Residue replacements in a minibinder against a Herbaspirillum DUF600 protein

The target is a DUF600 family protein from Herbaspirillum, or possibly one domain of it.

Target sequence: MDSNFHIDNEKIYEEVFNILAELAVEPWDYLQVSGAILNKNLSEVMTIQGSSEGRIEDIPIGWKIFDIQDLVIHLRKMFLESTGQRIWGFKFDFFKSGKFTAQFDYEKPINFDEEDDFIN

Starting binder sequence: SKFSRKKMSYEEILELLEKLMEKFDSEKKPLDSDSKSNNAEELLEDPSVKQFAIHLKVDGKDVILQIQKRKDGFVIVNVWGDYTIEELEKIVSQ

Modelled complex:
Amino acid sequence: MDSNFHIDNEKIYEEVFNILAELAVEPWDYLQVSGAILNKNLSEVMTIQGSSEGRIEDIPIGWKIFDIQDLVIHLRKMFLESTGQRIWGFKFDFFKSGKFTAQFDYEKPINFDEEDDFIN
Amino acid sequence: SKFSRKKMSYEEILELLEKLMEKFDSEKKPLDSDSKSNNAEELLEDPSVKQFAIHLKVDGKDVILQIQKRKDGFVIVNVWGDYTIEELEKIVSQ
Repeated sequence: MDSNFHIDNEKIYEEVFNILAELAVEPWDYLQVSGAILNKNLSEVMTIQGSSEGRIEDIPIGWKIFDIQDLVIHLRKMFLESTGQRIWGFKFDFFKSGKFTAQFDYEKPINFDEEDDFIN
Repeated sequence: SKFSRKKMSYEEILELLEKLMEKFDSEKKPLDSDSKSNNAEELLEDPSVKQFAIHLKVDGKDVILQIQKRKDGFVIVNVWGDYTIEELEKIVSQ
């Protein structure tokens, strides 16, 4: 069951990158997305583009933020199924060189609202 | 705080949303329904809509509020962008 974890994760990262890159305004040297992963939604999401010279600008992501949300919530499911660990936060950096880094937070936010589980 | 989830009455949330949409370019999207409701009041009152989002342009930046209906009120469960709920409330109270 875990044999496809790495390959399936890379498809998610690639799709997130495609969304960011489509909407980012060139020139940029790196794209970044970060946020908290709650039960049914992301929170505190930042989508930025930056240069090696230090310029940082928001990506005009608009409604596509909800596509990002669906991808990241799916990624949480994959982590839980393959490793038994739930991710509560993430940060992806995509460099124009092709380098990609991912960081994950495994601690539940202190202000997490348990009612998120009961809305639907 | 963006994580803070103050429960709001119908009147409180409607007043906030109407003031924001009056002040800023905005767009609405029901998140769990095919509703064709066109304004904040219709979205809040439509029983087929359990949550929706409002997309605002605040000083050229994207801000999205995600609102969920609860048994006895409404909650802004997310603010996407560089603003907190408190900052948005200040902007519209001035």

Every structure and binding outcome here comes from prediction, and none is measured.

Step 1. Our model suggests that the binder replacements D32E and K61E together hinder recognition of the target. Neither loop residue D32 nor strand residue K61 has a consistent contact beforehand, and the variant cannot be placed reliably. Reversing the charge at 61 may be unfavorable against this acidic target, but the two effects cannot be separated. Both replacements are dropped.

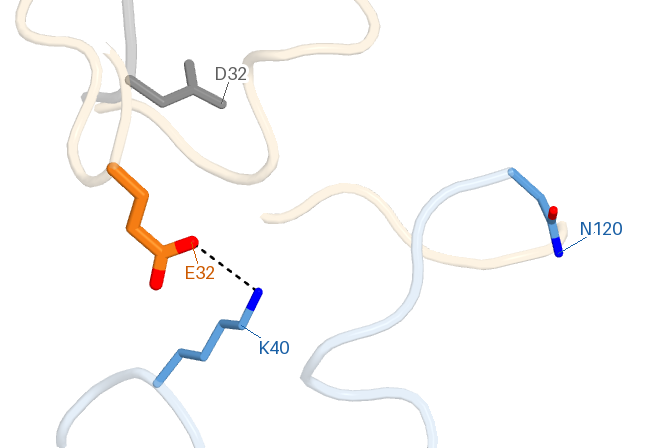
D32E with target K40 and N120, showing the old side chain in gray, the new one in orange and target residues in blue. These views use one predicted model apiece and draw its polar contacts as dashes; a bond that most other predictions lack is treated as absent in the text.

Step 2. F3Y in the binder is expected to leave affinity for the target about the same. F3, in a loop near the N-terminus, rests against target A36, S43, E44 and N111. Tyrosine keeps the aromatic ring and adds a hydroxyl, which may explain the tolerance, although the modelled complex is too uncertain to locate it. The parent sequence keeps F3.

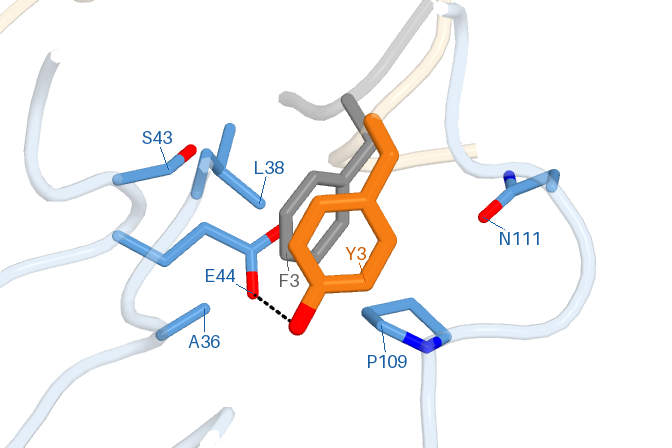
F3Y with target A36, L38, S43, E44, P109 and N111.

Step 3. Upon K29N in the binder, the complex is predicted to form less readily. K29, on the second strand, lies against target W63. Lysine has a long hydrocarbon stem that can cover an indole ring, and the shorter, polar asparagine probably cannot. The variant has no dependable placement to confirm this, and K29 stays.

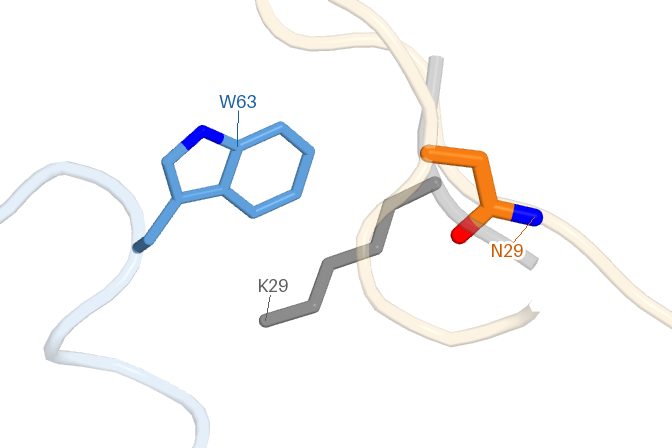
K29N with target W63.

Step 4. K28I, when compared with the parent sequence, produces roughly equivalent predicted binding. Binder K28 only grazes target W63, and I28 makes no lasting contact. Neighboring side chains on a strand point in opposite directions, so position 28 plausibly matters less to the interface than 29. The replacement is not kept.

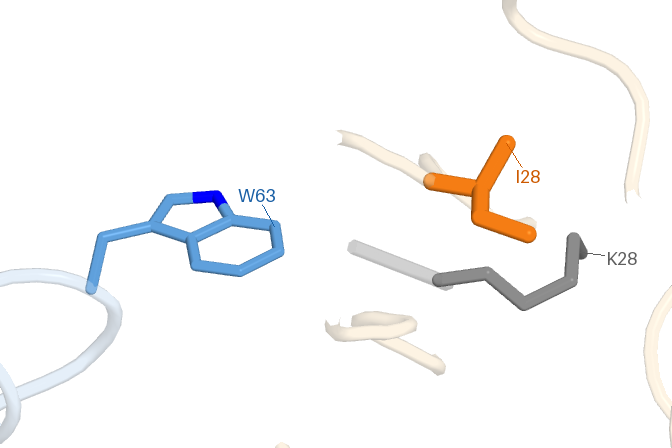
K28I with target W63.

Step 5. Our model suggests that A53I hinders recognition of the target. A53, on the binder's third strand, touches both W63 and F66 of a target helix. Isoleucine suits aromatic neighbors chemically, but its branched side chain may need more room than they leave. Its position in the complex is uncertain, and A53 stays.

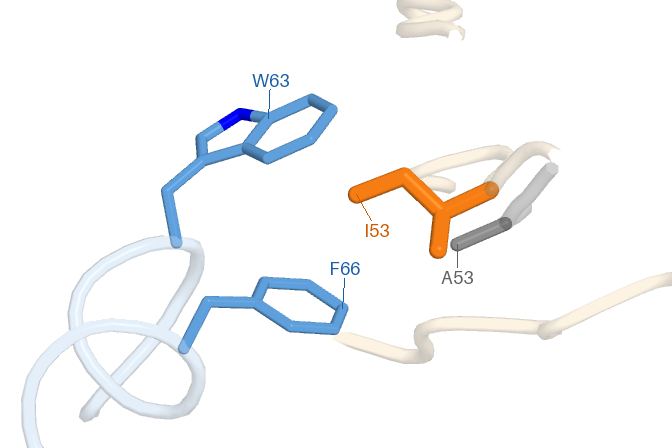
A53I with target W63 and F66.

Step 6. A53N in the binder is expected to lower affinity for the target. Again no reliable arrangement emerges, so what happens to the contacts with target W63 and F66 is unknown. With a polar and a nonpolar replacement both disfavored, the likely common cause is size: each is larger than alanine. The parent sequence is unchanged.

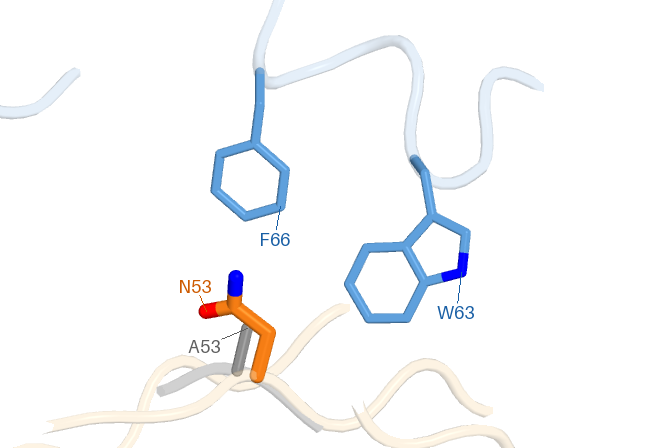
A53N with target W63 and F66.

Step 7. Upon W80Y in the binder, the complex is predicted to form far more readily. W80, on the fifth strand, contacts target L42, V45, I65 and F66. The binder now sits differently, with Y80 nestled against target V45, M46, T47, I61 and I65 and hydrogen bonded to T47 and the I59 backbone. A smaller ring with a polar tip appears to suit a site that offers both nonpolar walls and hydrogen-bonding partners.

The move also brings binder F3 to target F112, pairs binder K61 with target D58, and takes binder I64 from target W63 to I65. The salt bridge from binder R70 to target D116 is lost, as is the hydrogen bond from binder N78 to the target L42 backbone. W80Y enters the parent sequence.

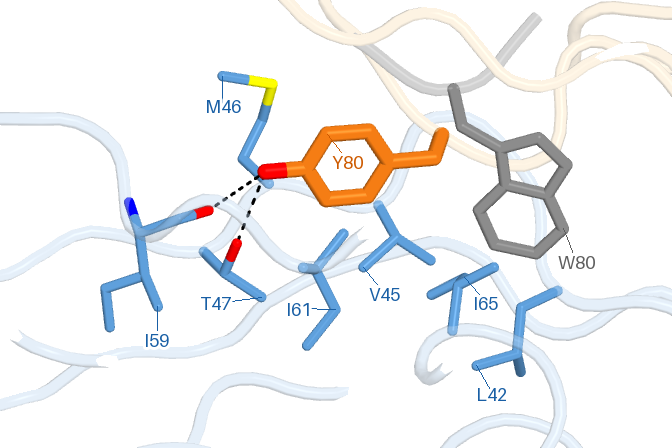
W80Y with target L42, V45, M46, T47, I59, I61 and I65.

Step 8. K2Y with K69Y, when compared with the parent sequence, produces much looser predicted binding. Binder K2 skims target E44, and K69 has no regular partner. The new rings make only marginal contact, Y2 with target V45 and Y69 with target F118 and I119. The binder moves: its S1 gains hydrogen bonds to target T47 and D58, but its F3 leaves target L38 and F112, and the K61 salt bridge breaks. Removing positive charge may contribute, though neither replacement can be blamed alone. Both are dropped.

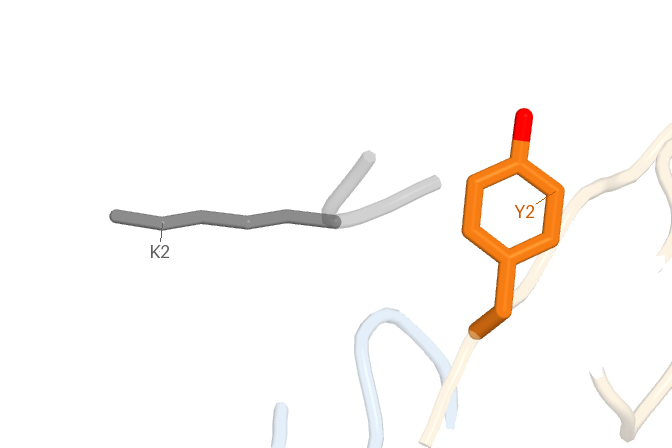
K2Y, with the old binder laid onto the new pose and no target residue close enough to be drawn.

Step 9. Our model suggests that G81Y strongly hinders recognition of the target. Binder G81, in the loop just after Y80, makes a backbone-to-backbone hydrogen bond with target V45. Y81 keeps that bond and adds contact with target M46, while binder R70 gains a bond to the target E115 backbone. The contacts therefore do not explain the loss. The loop may need a backbone shape that glycine adopts most easily. G81 stays.

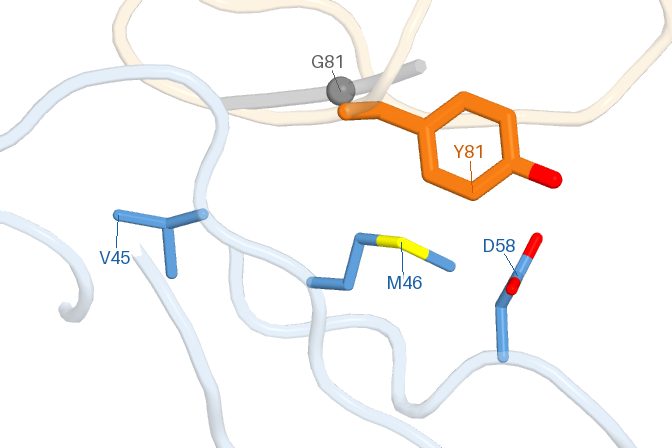
G81Y with target V45, M46 and D58.

Step 10. R5E in the binder is expected to lower affinity for the target sharply. Loop residue R5 forms a salt bridge with D117 in the target's acidic tail, whereas E5 sits near the like charge of target D116. Trading attraction for repulsion is the likely cause. Other contacts rearrange too, with binder K61 losing target D58 and binder Q66 losing its hydrogen bond to target N41. R5 stays.

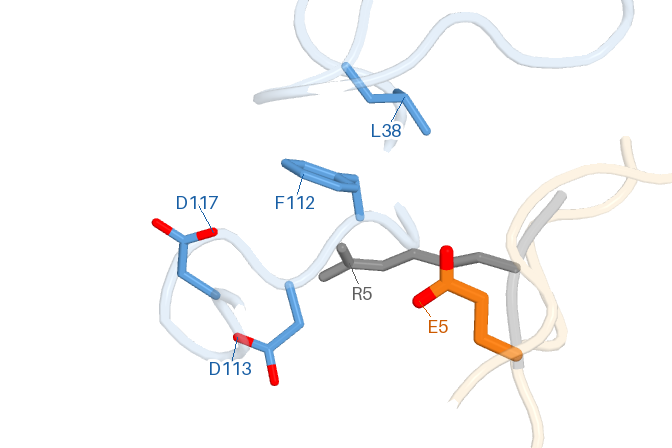
R5E with target L38, F112, D113 and D117.

Step 11. Upon D62E in the binder, the complex is predicted to form far less readily. D62, on the fourth strand, lightly brushes target P60, I61 and G62. The longer E62 leans on P60 and hydrogen bonds to the G62 backbone. However, binder I64 loses target G62 and I65, and the salt bridge between binder K61 and target D58 disappears. In this background, the local gain seems to cost the neighboring contacts. The replacement is not kept.

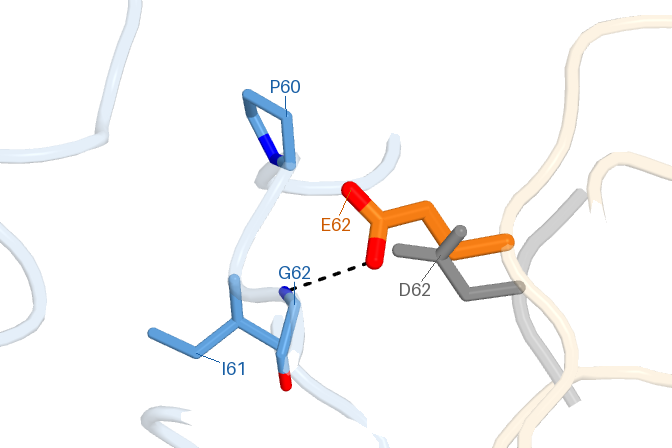
D62E with target P60, I61 and G62.

Step 12. H55L, when compared with the parent sequence, produces tighter predicted binding. H55, on the binder's third strand, contacts target W63, and L55 covers both W63 and G62. A nonpolar leucine probably fits this ring and the exposed surface beside it better than a polar imidazole does. Binder K2 also gains a salt bridge with target E44, and binder F3 reaches target A36. H55L joins W80Y in the parent sequence.

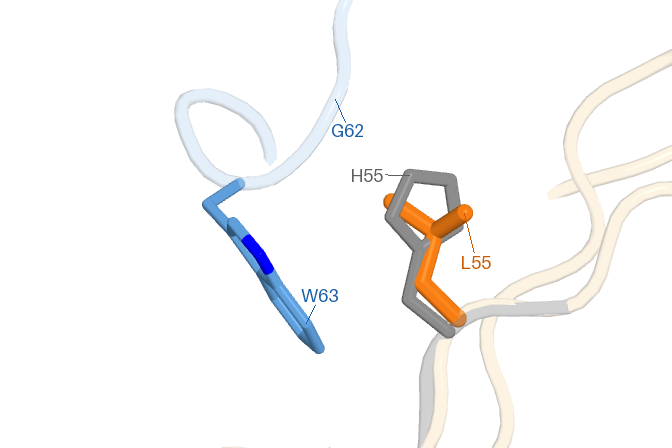
H55L with target G62 and W63.

Step 13. Our model suggests that V79A strongly hinders recognition of the target. Binder V79, on the fifth strand, pairs its backbone with target E44 and V45, and A79 keeps this pairing, so the contacts offer no explanation. Valine favors strands and fills more space than alanine, and may hold this segment in shape for pairing. V79 stays.

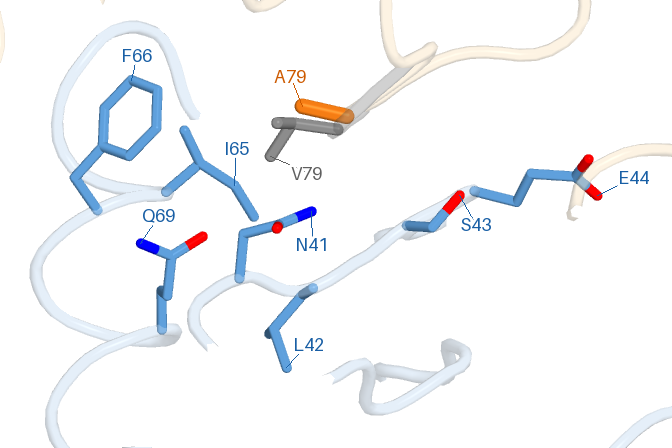
V79A with target N41, L42, S43, E44, I65, F66 and Q69.

Step 14. Y80A in the binder is expected to lower affinity for the target. Of the Y80 contacts, alanine retains only target I65, giving up V45, M46, T47, I61 and the hydrogen bonds to T47 and the I59 backbone. Binder K2 also loses its salt bridge. Taken with step 7, this suggests that the site needs filling, and that tyrosine has a more suitable shape and polarity than tryptophan. Y80 stays.

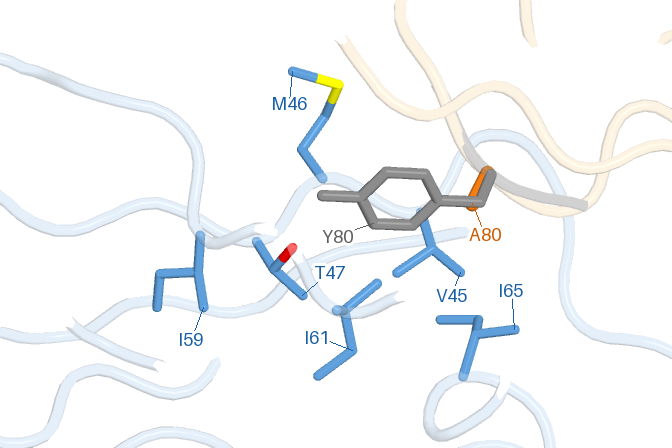
Y80A with target V45, M46, T47, I59, I61 and I65.

Step 15. Upon D62E and D72E together in the binder, the complex is predicted to form more readily. D62 now already hydrogen bonds to the target G62 backbone. E62 keeps that bond, adds the I61 backbone and rests on P60, while binder V79 gains contact with target I65. Loop position 72 has no persistent target contact before or after.

D62E alone is strongly disfavored in step 11, but L55 and E72 are both absent there. Either could account for the difference, so the gain cannot be assigned to E62 alone. Both replacements enter the parent sequence.

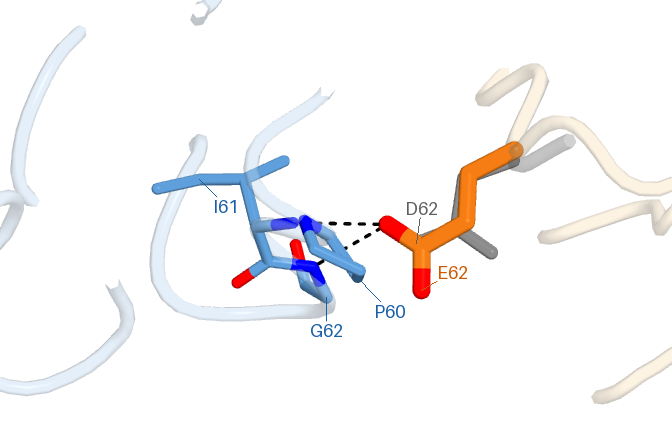
D62E with target P60, I61 and G62.

Step 16. A53G with K61M, when compared with the parent sequence, produces much looser predicted binding. Binder A53 contacts target W63 and F66, whereas G53 hardly reaches W63. Binder K61, by now only glancing off target D58, becomes a methionine with no stable partner. The binder repositions, its L55 losing target G62 and its E62 losing target P60 and the I61 bond, despite some new contacts elsewhere. The missing methyl group and the missing charge are both possible causes. Neither replacement is kept.

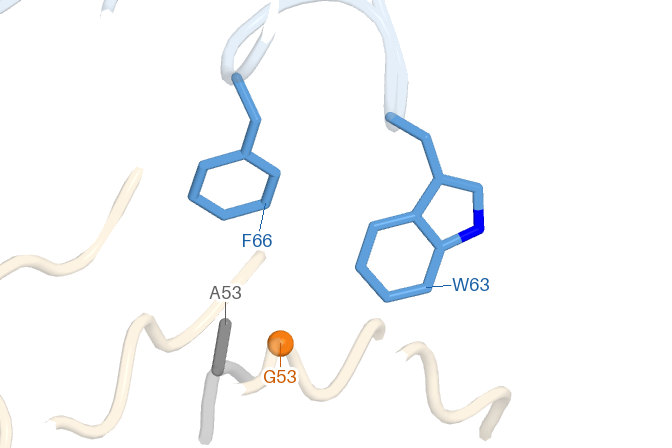
A53G with target W63 and F66.

Step 17. Our model suggests that K69W strongly hinders recognition of the target. On the binder's fourth strand, lysine and tryptophan alike only graze target I119. Elsewhere, binder V77 loses target N41, binder N78 loses its bond to target S43, and binder I64 trades target I65 for W63. A large ring here seems to unsettle the interface without finding a pocket, consistent with step 8. K69 stays.

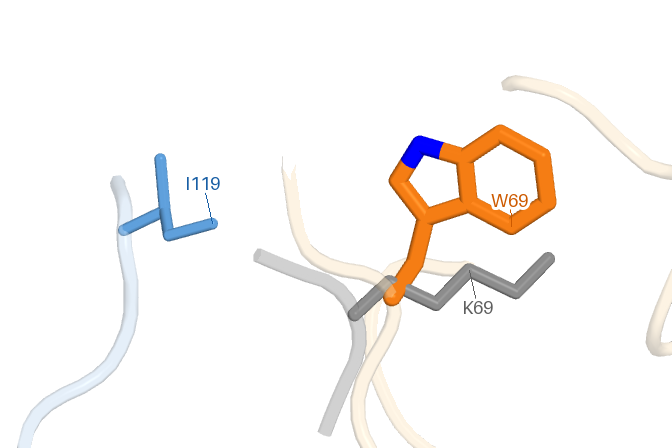
K69W with target I119.

The best design overall carries W80Y, H55L, D62E and D72E. It is predicted to bind far better than the starting binder, with a confidently modelled interface.

Final binder sequence: SKFSRKKMSYEEILELLEKLMEKFDSEKKPLDSDSKSNNAEELLEDPSVKQFAILLKVDGKEVILQIQKRKEGFVIVNVYGDYTIEELEKIVSQ

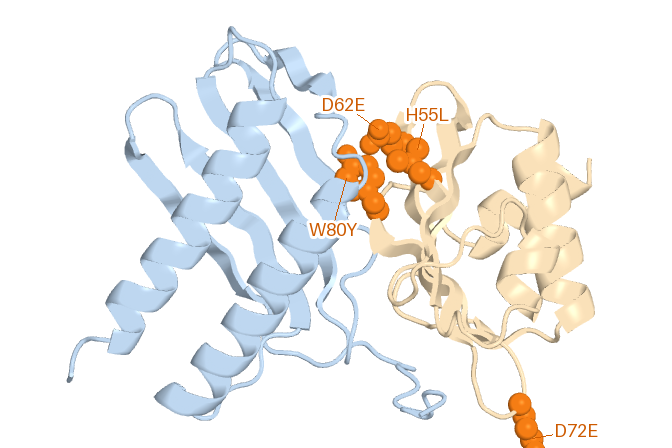
The final complex, with the target in pale blue, the binder in pale orange and side chains that differ from the start as orange spheres.

The predictions favor a binder that pairs backbone with target E44 and V45 through positions 78, 79 and 81, with valine at 79 and glycine at 81. Tyrosine at 80 gives the largest predicted gain, lying among target V45, M46, T47, I61 and I65 while hydrogen bonding to T47 and the I59 backbone.

Against the target surface formed by G62, W63, I65 and F66, the favored binder side chains are nonpolar and closely sized: alanine at 53, leucine at 55 and the long stem of lysine at 29, with L31 and I64 alongside. Glutamate at binder 62 reaches the target I61 and G62 backbone, but is favored only in the design that also has L55 and E72. Near the target's acidic tail, arginine is preferred to glutamate at binder 5, although R5 has no clear contact in the final model, where binder K7 pairs with target E115.

The predictions argue against enlarging binder position 53, shrinking 29, 79 or 80, putting acid at 5, or adding large rings at 69 or 81. A new contact is not enough if it unsettles the existing ones.